Fitting an antibody to the strands and loops of GrlR

How does an antibody hold a surface where opposite charges, small polar groups and hydrophobic side chains lie close together? This site on GrlR, a negative regulator of type III secretion from Variovorax, poses that problem: covering its nonpolar parts also takes water away from polar neighbours, which then need new partners.

The target sequence: MKNGIYESTFTTNVGNLGKGTILINRNLFVGADALHFYRGEIDRSDGELNVLMEVTRHNFAADSPLGRDPIFTLNWSGTSLGNETFKLSCEPAGSGVRIYASGTLLKAFE

The starting antibody Fv: VH: QITLKESGPTLVKPTQTLTLTCTVSGFSLTSNAVNWIRQPPGKALEWLGVIYQNGRKFYNAAFMSRLTITKDNSKNQVVLTMNNMDPVDTATYYCARLGSTSFPYVIDYWGQGTLVTVSS VL: DIQMTQSPSSLSASVGDRVTITCKASQDIISVLAWYQQKPGKAPKLLIYDADKRFTGVPDRFSGSGYGTDFTFTISSLQPEDIATYFCQQDLKYPFTFGQGTKLEIK

Modelled complex:
Amino acid sequence: MKNGIYESTFTTNVGNLGKGTILINRNLFVGADALHFYRGEIDRSDGELNVLMEVTRHNFAADSPLGRDPIFTLNWSGTSLGNETFKLSCEPAGSGVRIYASGTLLKAFE
Amino acid sequence: QITLKESGPTLVKPTQTLTLTCTVSGFSLTSNAVNWIRQPPGKALEWLGVIYQNGRKFYNAAFMSRLTITKDNSKNQVVLTMNNMDPVDTATYYCARLGSTSFPYVIDYWGQGTLVTVSS
Amino acid sequence: DIQMTQSPSSLSASVGDRVTITCKASQDIISVLAWYQQKPGKAPKLLIYDADKRFTGVPDRFSGSGYGTDFTFTISSLQPEDIATYFCQQDLKYPFTFGQGTKLEIK
Repeated sequence: MKNGIYESTFTTNVGNLGKGTILINRNLFVGADALHFYRGEIDRSDGELNVLMEVTRHNFAADSPLGRDPIFTLNWSGTSLGNETFKLSCEPAGSGVRIYASGTLLKAFE
Repeated sequence: QITLKESGPTLVKPTQTLTLTCTVSGFSLTSNAVNWIRQPPGKALEWLGVIYQNGRKFYNAAFMSRLTITKDNSKNQVVLTMNNMDPVDTATYYCARLGSTSFPYVIDYWGQGTLVTVSS
Repeated sequence: DIQMTQSPSSLSASVGDRVTITCKASQDIISVLAWYQQKPGKAPKLLIYDADKRFTGVPDRFSGSGYGTDFTFTISSLQPEDIATYFCQQDLKYPFTFGQGTKLEIK
């Protein structure tokens, strides 16, 4: 995965969530959308990605489809598609609500 | 060995309630979700709904007014209840496991199915 | 609901032939697509998941590809035991939906 700025599209099996911007540098990332900040770590092994994401709600003017908690953690797994795209999913605690993220490089840092 | 087996009546009269039981082996209902899917004769498969490990349920909106899915973890049983049966509901009914150990999750093992005929 | 359209609806081929079946989703499903084999009187069996990954124990002659809305399933060299109906299925969004199936016969 190249270091840079990515656009990530988030959807769920019960509805769409929208798009966010994510800055990836090595194993660390930060990002945001209209409702949330994201930060966390990317672990890479044999073309597989494991992502630990902390989500912080910054906007309470609208309901979040991710629930009411102001801060929570998501564990994502997935793959990179080449070095400029990724696909990830997570399912919080057997909830039946699966979240999918697909991202594409907008701008490399170098 | 992972198995699922559907059991219940094979003939139901119109307006009656269908109850089918899926008995699972080789995995726990606390580890995997179970789907119900049906196949009318000569037609495509239709997903009816799913019950997750924590008891949460999702139903196909086309059927949700008539469907209930429940389970008993200790008996390894998942139960489909479908009210107000009609001849168009004649189909082979399957239960199937939702795999949870790989990305993305997928329906990986199916029961053999049971044909339910709805007629006067 | 996401509609899954398979082509062709039926197909006849000789042993050793390369067989290709397509599946089109009515909206973007990323790669969240599976292919199933159903022999007469039997339950479906999973062959391919996540568009291109073979399930455990599935022979190498079965493969899949695609991303977004257009997906392909291939049998590289048809064997006599491959007589079956083949279905695609999306499980990105509820309700999960299936293609209408492709019936495969050997000449």

Antibody residues carry H: or L: for heavy or light chain and are numbered sequentially along each; unprefixed residues belong to GrlR. Each variant is made from, and compared with, the best design so far, the parent sequence. All structures and outcomes here are computed predictions, untested by experiment.

Is L:D50W/L:L92T/L:Y94N expected to keep, gain or lose binding?

Result: It is predicted to lose binding. In the parent sequence, L:Asp50 forms a salt bridge with Lys87, L:Leu92 rests against Thr11 and Tyr100, and L:Tyr94 hydrogen-bonds to Asn13 and the Gly96 backbone. Removing charge and nonpolar surface may explain the loss, but the variant cannot be placed reliably.

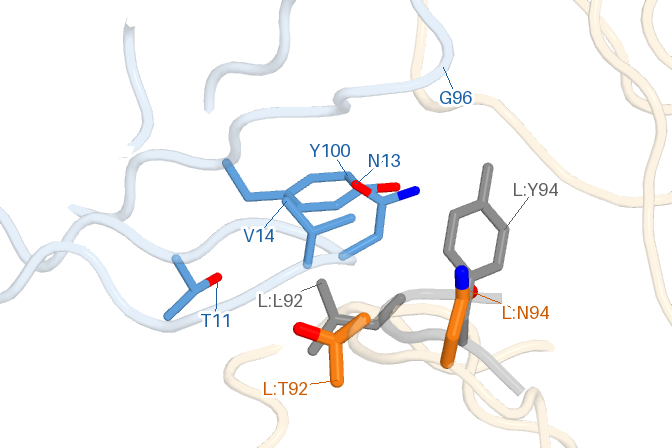
L:L92T/L:Y94N near Thr11, Asn13 and Tyr100, with old side chains gray, new ones orange and target residues blue. Throughout, dashed lines are the polar contacts of just the one model drawn; the text counts only contacts that most of the models share.

Is H:Y105E/L:K93R/L:Y94F tolerated without loss of affinity?

Result: Yes, and predicted affinity improves greatly, making this the parent sequence. L:Arg93 keeps lysine's hydrogen bonds to Thr11 and Asn16, adds one to the Thr12 backbone, and lies along Asn13, Val14 and Gly15. Its broad guanidinium group plausibly suits this polar stretch. L:Phe94 gives up the bond to Gly96 but retains backbone pairing with Asn13 and packing against Asn13 and Val14.

H:Glu105 still touches Arg98, though it loses its backbone bond there and sits near the like-charged Glu91. Meanwhile, new backbone hydrogen bonds link H:Ser102 to Ser77, and H:Phe103 to Ser89 and Arg98. No single mutation can claim the gain.

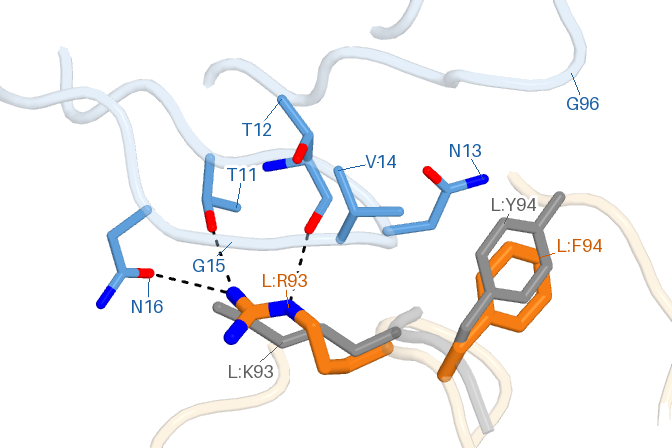
L:K93R/L:Y94F beside Thr11 through Asn16 and Gly96.

Could H:R56M/H:F103L/H:P104W cost the antibody some grip?

Result: Yes, the predicted grip loosens sharply. Beforehand, H:Arg56 bonds to the Ser95 backbone and H:Phe103 lies against Lys87, Leu88, Ser89 and Tyr100. Methionine lacks arginine's donors and leucine lacks the ring, both plausible costs, although the new contacts are uncertain.

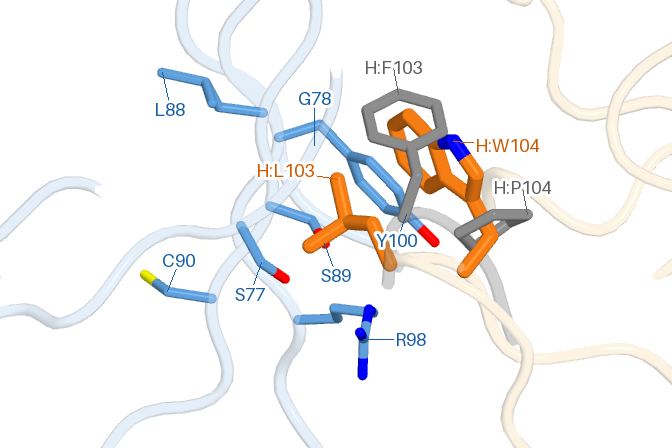
H:F103L/H:P104W laid onto the parent's pose, near Ser89, Arg98 and Tyr100.

Does H:N32D/L:R93K/L:F94Y hurt or help binding?

Result: It hurts predicted binding badly, leaving no dependable structure. H:Asn32 has no persistent target contact, and the other mutations restore the starting light chain. This hints that the L:Arg93 and L:Phe94 pair matters, though the added negative charge could also contribute.

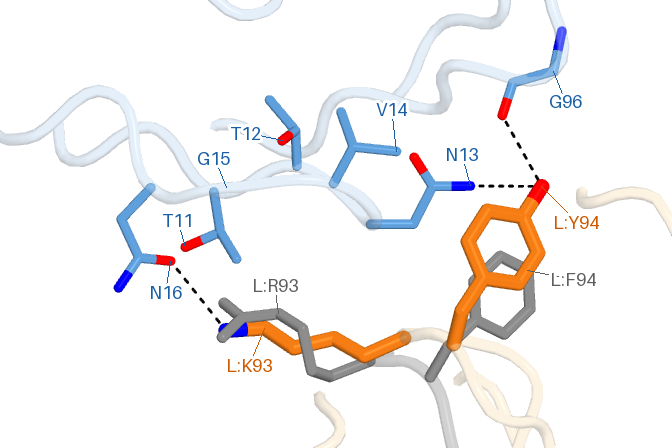
L:R93K/L:F94Y beside Thr11 through Asn16 and Gly96.

Should we expect H:S102G/H:F103T/L:R93Y to keep, gain or lose binding?

Result: A large loss is expected. The mutations remove both the ring beside Ser89 and the arginine bonded to Thr11, Thr12 and Asn16, while glycine may loosen the backbone that meets Ser77. Where this variant would sit is unclear.

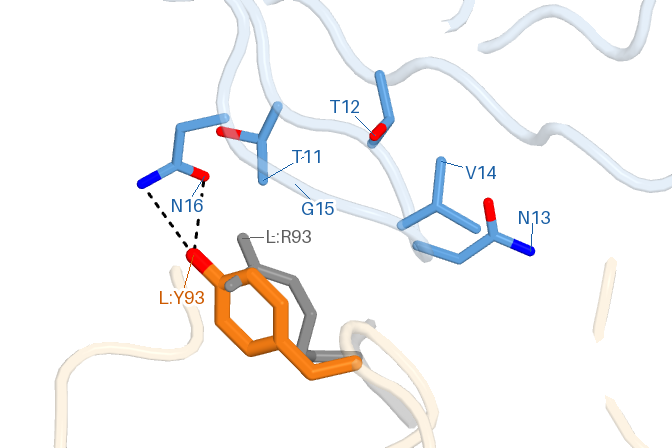
L:R93Y beside Thr11 through Asn16.

Can the antibody tolerate H:Y52L/H:F103R/L:R93Y?

Result: No, predicted affinity falls steeply. H:Tyr52 previously touches Gly96, and L:Arg93's hydrogen-bonding group is again removed. Arginine at H:103 might also be repelled by Lys87 and Arg98, but there is no trustworthy complex to check.

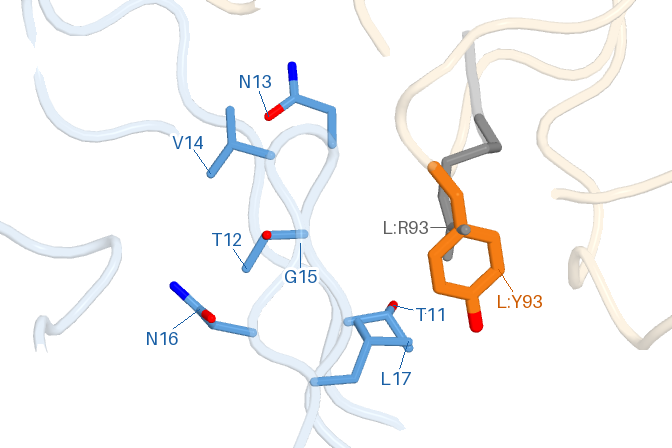
L:R93Y alongside Thr11 through Leu17.

Could H:F103Q/H:P104M/L:L92K weaken the hold on GrlR?

Result: Yes, the modelled hold is far weaker. H:Phe103 and L:Leu92 both pack against Tyr100 in the parent sequence, while H:Pro104 grazes it. Polar glutamine and charged lysine probably suit that aromatic neighbour poorly, though their placement is unresolved.

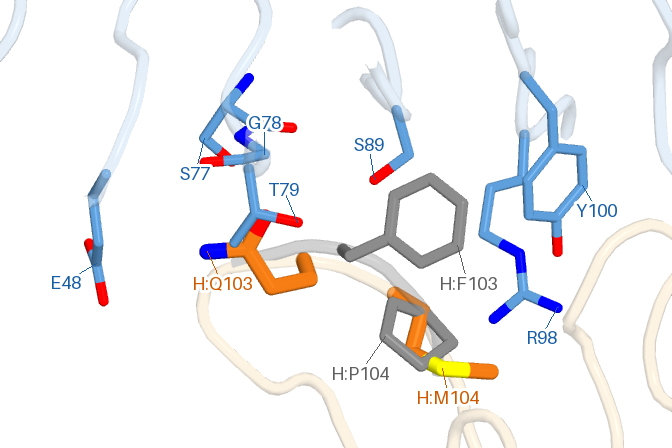
H:F103Q/H:P104M near Ser77, Ser89, Arg98 and Tyr100.

Does H:S102H/H:F103Y/L:D50L help or hurt?

Result: It is predicted to hurt greatly, and no reliable arrangement emerges. Tyrosine preserves the ring near Leu88 and Ser89 but adds a hydroxyl to accommodate, and L:Leu50 cannot form the salt bridge to Lys87. Either could matter, as could the bulkier histidine.

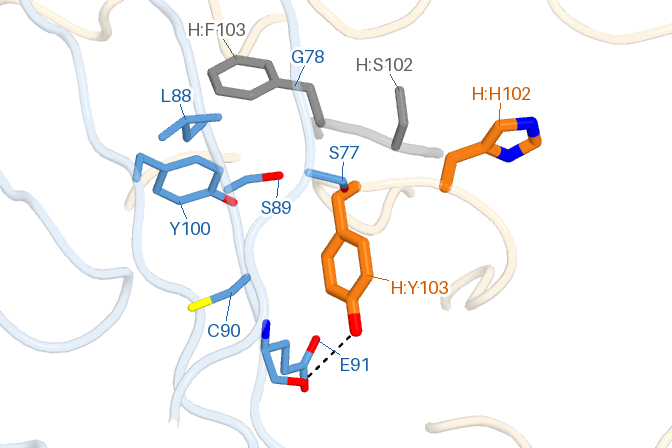
H:S102H/H:F103Y near Ser77, Leu88, Ser89 and Tyr100.

Is binding likely to hold, rise or fall with H:Y52Q/H:E105L/L:R93K?

Result: Predicted binding falls a long way, with the new geometry undetermined. Leucine removes the like-charge pairing with Glu91, but also any attraction to Arg98. Whatever relief that brings may be outweighed by losing H:Tyr52's ring at Gly96 and L:Arg93's wider contacts.

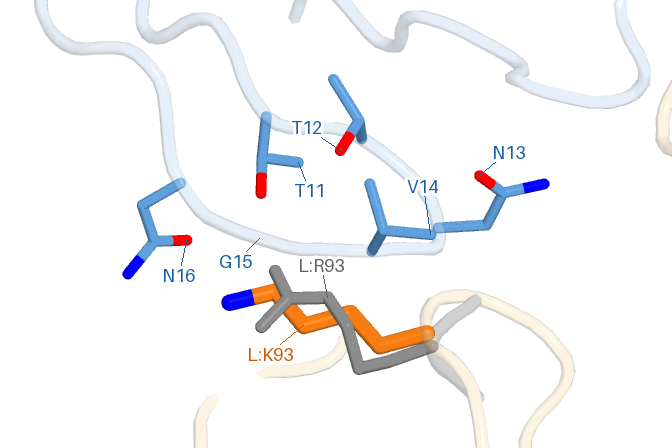
L:R93K laid onto the parent's pose, beside Thr11 through Asn16.

Does affinity survive H:G99Y/L:D91S/L:L92I?

Result: Yes, computed affinity even improves, and this becomes the parent sequence. L:Ile92 meets Thr11 and Tyr100 as leucine did, L:Ser91 only brushes Tyr100 as aspartate did, and neither residue at H:99 steadily touches GrlR. These contacts do not explain the gain. A new hydrogen bond from H:Ser100 to Arg98 suggests an indirect effect on loop shape.

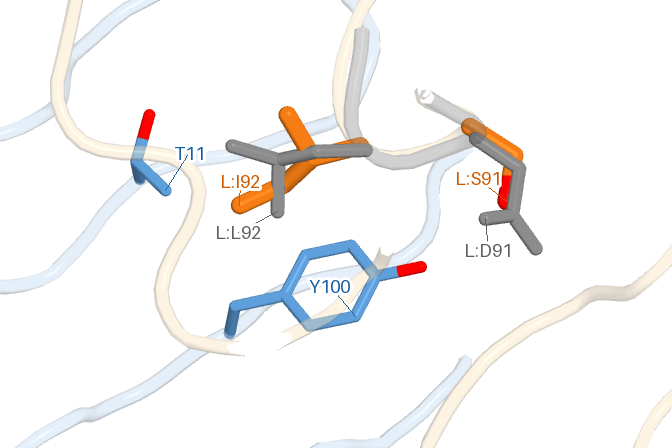
L:D91S/L:L92I beside Thr11 and Tyr100.

Might H:F103W/H:P104W/L:I92M loosen the grip?

Result: Yes, the predicted grip loosens. H:Trp103 keeps Lys87 and Ser89 but loses Leu88, Tyr100 and the backbone bond to Arg98, suggesting the larger ring fits less well. H:Trp104 makes only glancing contact, and L:Met92 keeps isoleucine's partners. The bonds from H:Ser100 to Arg98 and H:Ser102 to Ser77 disappear, and new contacts, including H:Phe58 with Val97 and H:Ser102 with Arg98, apparently fail to compensate.

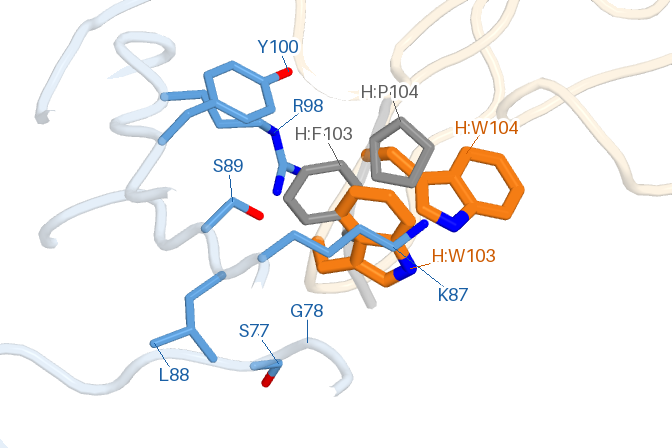
H:F103W/H:P104W near Lys87, Ser89, Arg98 and Tyr100.

Is binding helped or hurt by H:F58L/H:S102H/H:F103L?

Result: It is badly hurt in the prediction. H:Phe58 covers Val14 and Gly96, whereas leucine scarcely reaches Val14. H:Leu103 merely skims Ser89 and Arg98, H:His102 loses the Ser77 bond, and H:Ser100 releases Arg98. Hydrophobicity without the rings' reach seems insufficient.

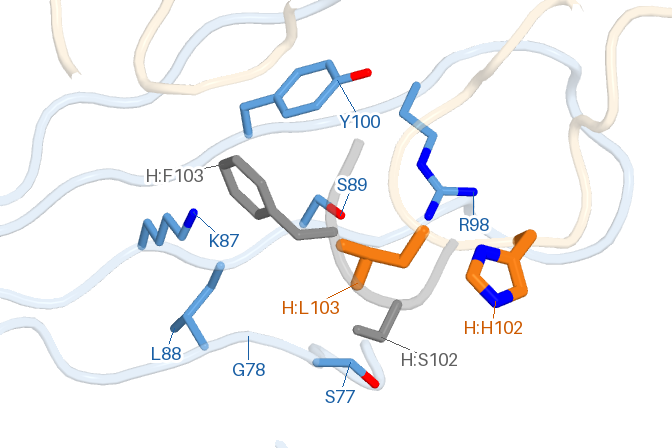
H:S102H/H:F103L near Ser77, Ser89, Arg98 and Tyr100.

Would H:S102F/H:P104L/L:I92F keep, gain or lose binding?

Result: A large loss is predicted. Bulky rings replace smaller residues that meet Ser77, Thr11 and Tyr100, and the heavy-chain loop loses proline's restraint. Crowding or altered loop shape is possible, but remains a guess without a credible bound structure.

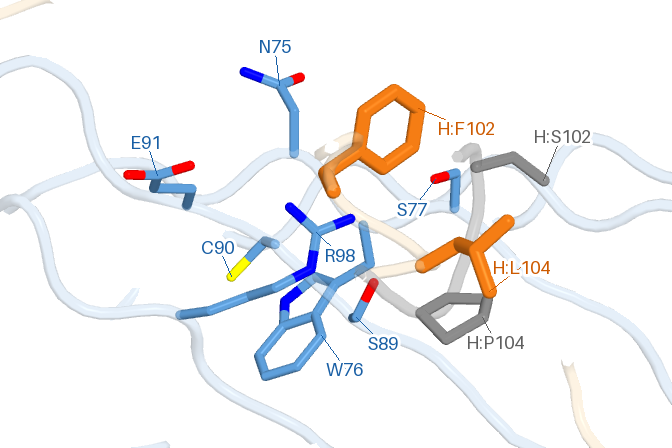
H:S102F/H:P104L laid onto the parent's pose, near Ser77, Glu91 and Arg98.

Is H:F103I/L:S91F/L:F94S tolerated?

Result: No, much of the predicted affinity is lost, and the binding orientation is uncertain. The rings against Lys87 through Ser89 and against Asn13 and Val14 both go. Adding one at L:91, previously a marginal contact with Tyr100, appears to be no substitute.

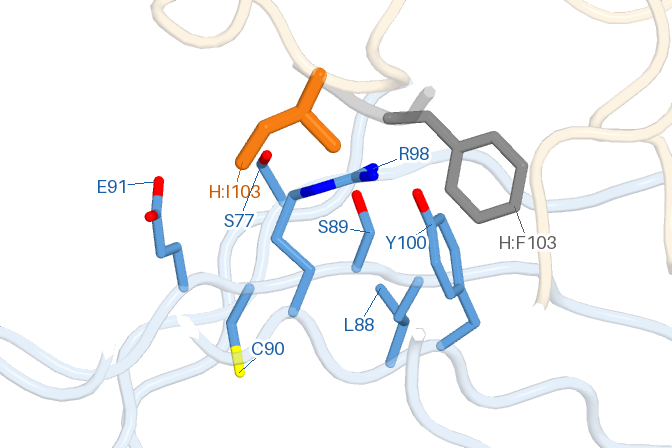
H:F103I near Leu88, Ser89, Arg98 and Tyr100.

Could L:S31G/L:I92L/L:F94L cost some grip?

Result: Yes, a great deal in the model. L:Gly31 loses serine's hydrogen bond to Lys87. L:Leu94 keeps backbone pairing with Asn13 but no longer covers Val14, while L:Leu92 retains Thr11 and Tyr100. The losses seem to outweigh new packing of L:Ile30 against Tyr100 and L:Tyr67 against Thr85.

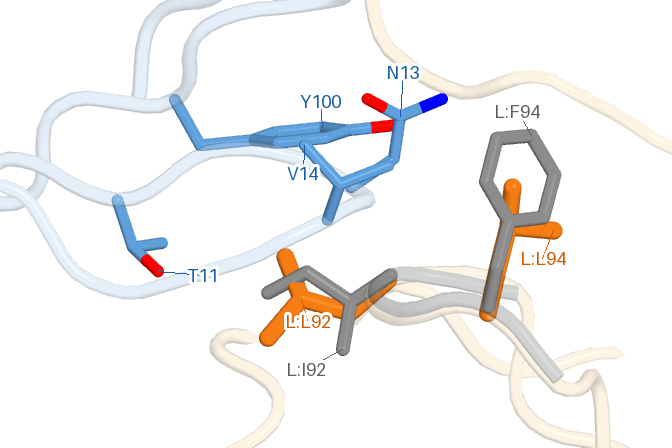
L:I92L/L:F94L beside Thr11, Asn13, Val14 and Tyr100.

Does H:F58Y/L:I92N/L:R93Y hurt or help binding?

Result: It hurts predicted binding severely. Polar groups enter positions that packed against Val14, Gly96, Thr11 and Tyr100, and tyrosine is unlikely to reproduce arginine's hydrogen bonds. The variant's own contacts are too uncertain to separate these explanations.

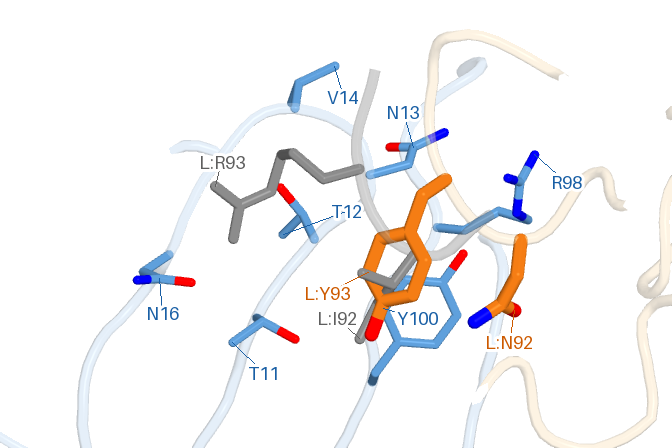
L:I92N/L:R93Y near Thr11, Asn13, Asn16 and Tyr100.

The best design overall carries H:G99Y/H:Y105E/L:D91S/L:L92I/L:K93R/L:Y94F. It is predicted to bind far better than the start, with a confidently modelled interface.

Its sequence: VH: QITLKESGPTLVKPTQTLTLTCTVSGFSLTSNAVNWIRQPPGKALEWLGVIYQNGRKFYNAAFMSRLTITKDNSKNQVVLTMNNMDPVDTATYYCARLYSTSFPEVIDYWGQGTLVTVSS VL: DIQMTQSPSSLSASVGDRVTITCKASQDIISVLAWYQQKPGKAPKLLIYDADKRFTGVPDRFSGSGYGTDFTFTISSLQPEDIATYFCQQSIRFPFTFGQGTKLEIK

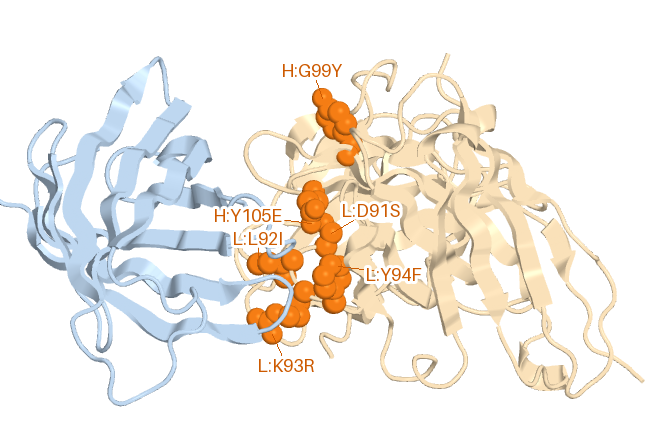
The final complex, with GrlR pale blue, the antibody pale orange and side chains that differ from the start as orange spheres.

What does GrlR want from a binder? Because the mutations come in groups, each preference is an inference. Along Thr11 to Asn16, the predictions favor arginine at L:93 for hydrogen bonding and phenylalanine at L:94 for covering Asn13 and Val14. They favor a branched aliphatic residue at L:92, isoleucine in the best design, against Thr11 and Tyr100, and phenylalanine at H:58 over Val14 and Gly96.

Across Lys87 to Ser89, they favor phenylalanine at H:103, in a loop that keeps H:Ser102 and H:Pro104 and hydrogen-bonds to Ser77, Ser89 and Arg98. Lys87 appears well served by the charge of L:Asp50 and the hydroxyl of L:Ser31. The predictions disfavor combinations that replace these phenylalanines, even with other aromatics, add bulk at H:102 or H:104, make L:92 polar, remove Lys87's partners, or trade L:Arg93 for lysine or tyrosine.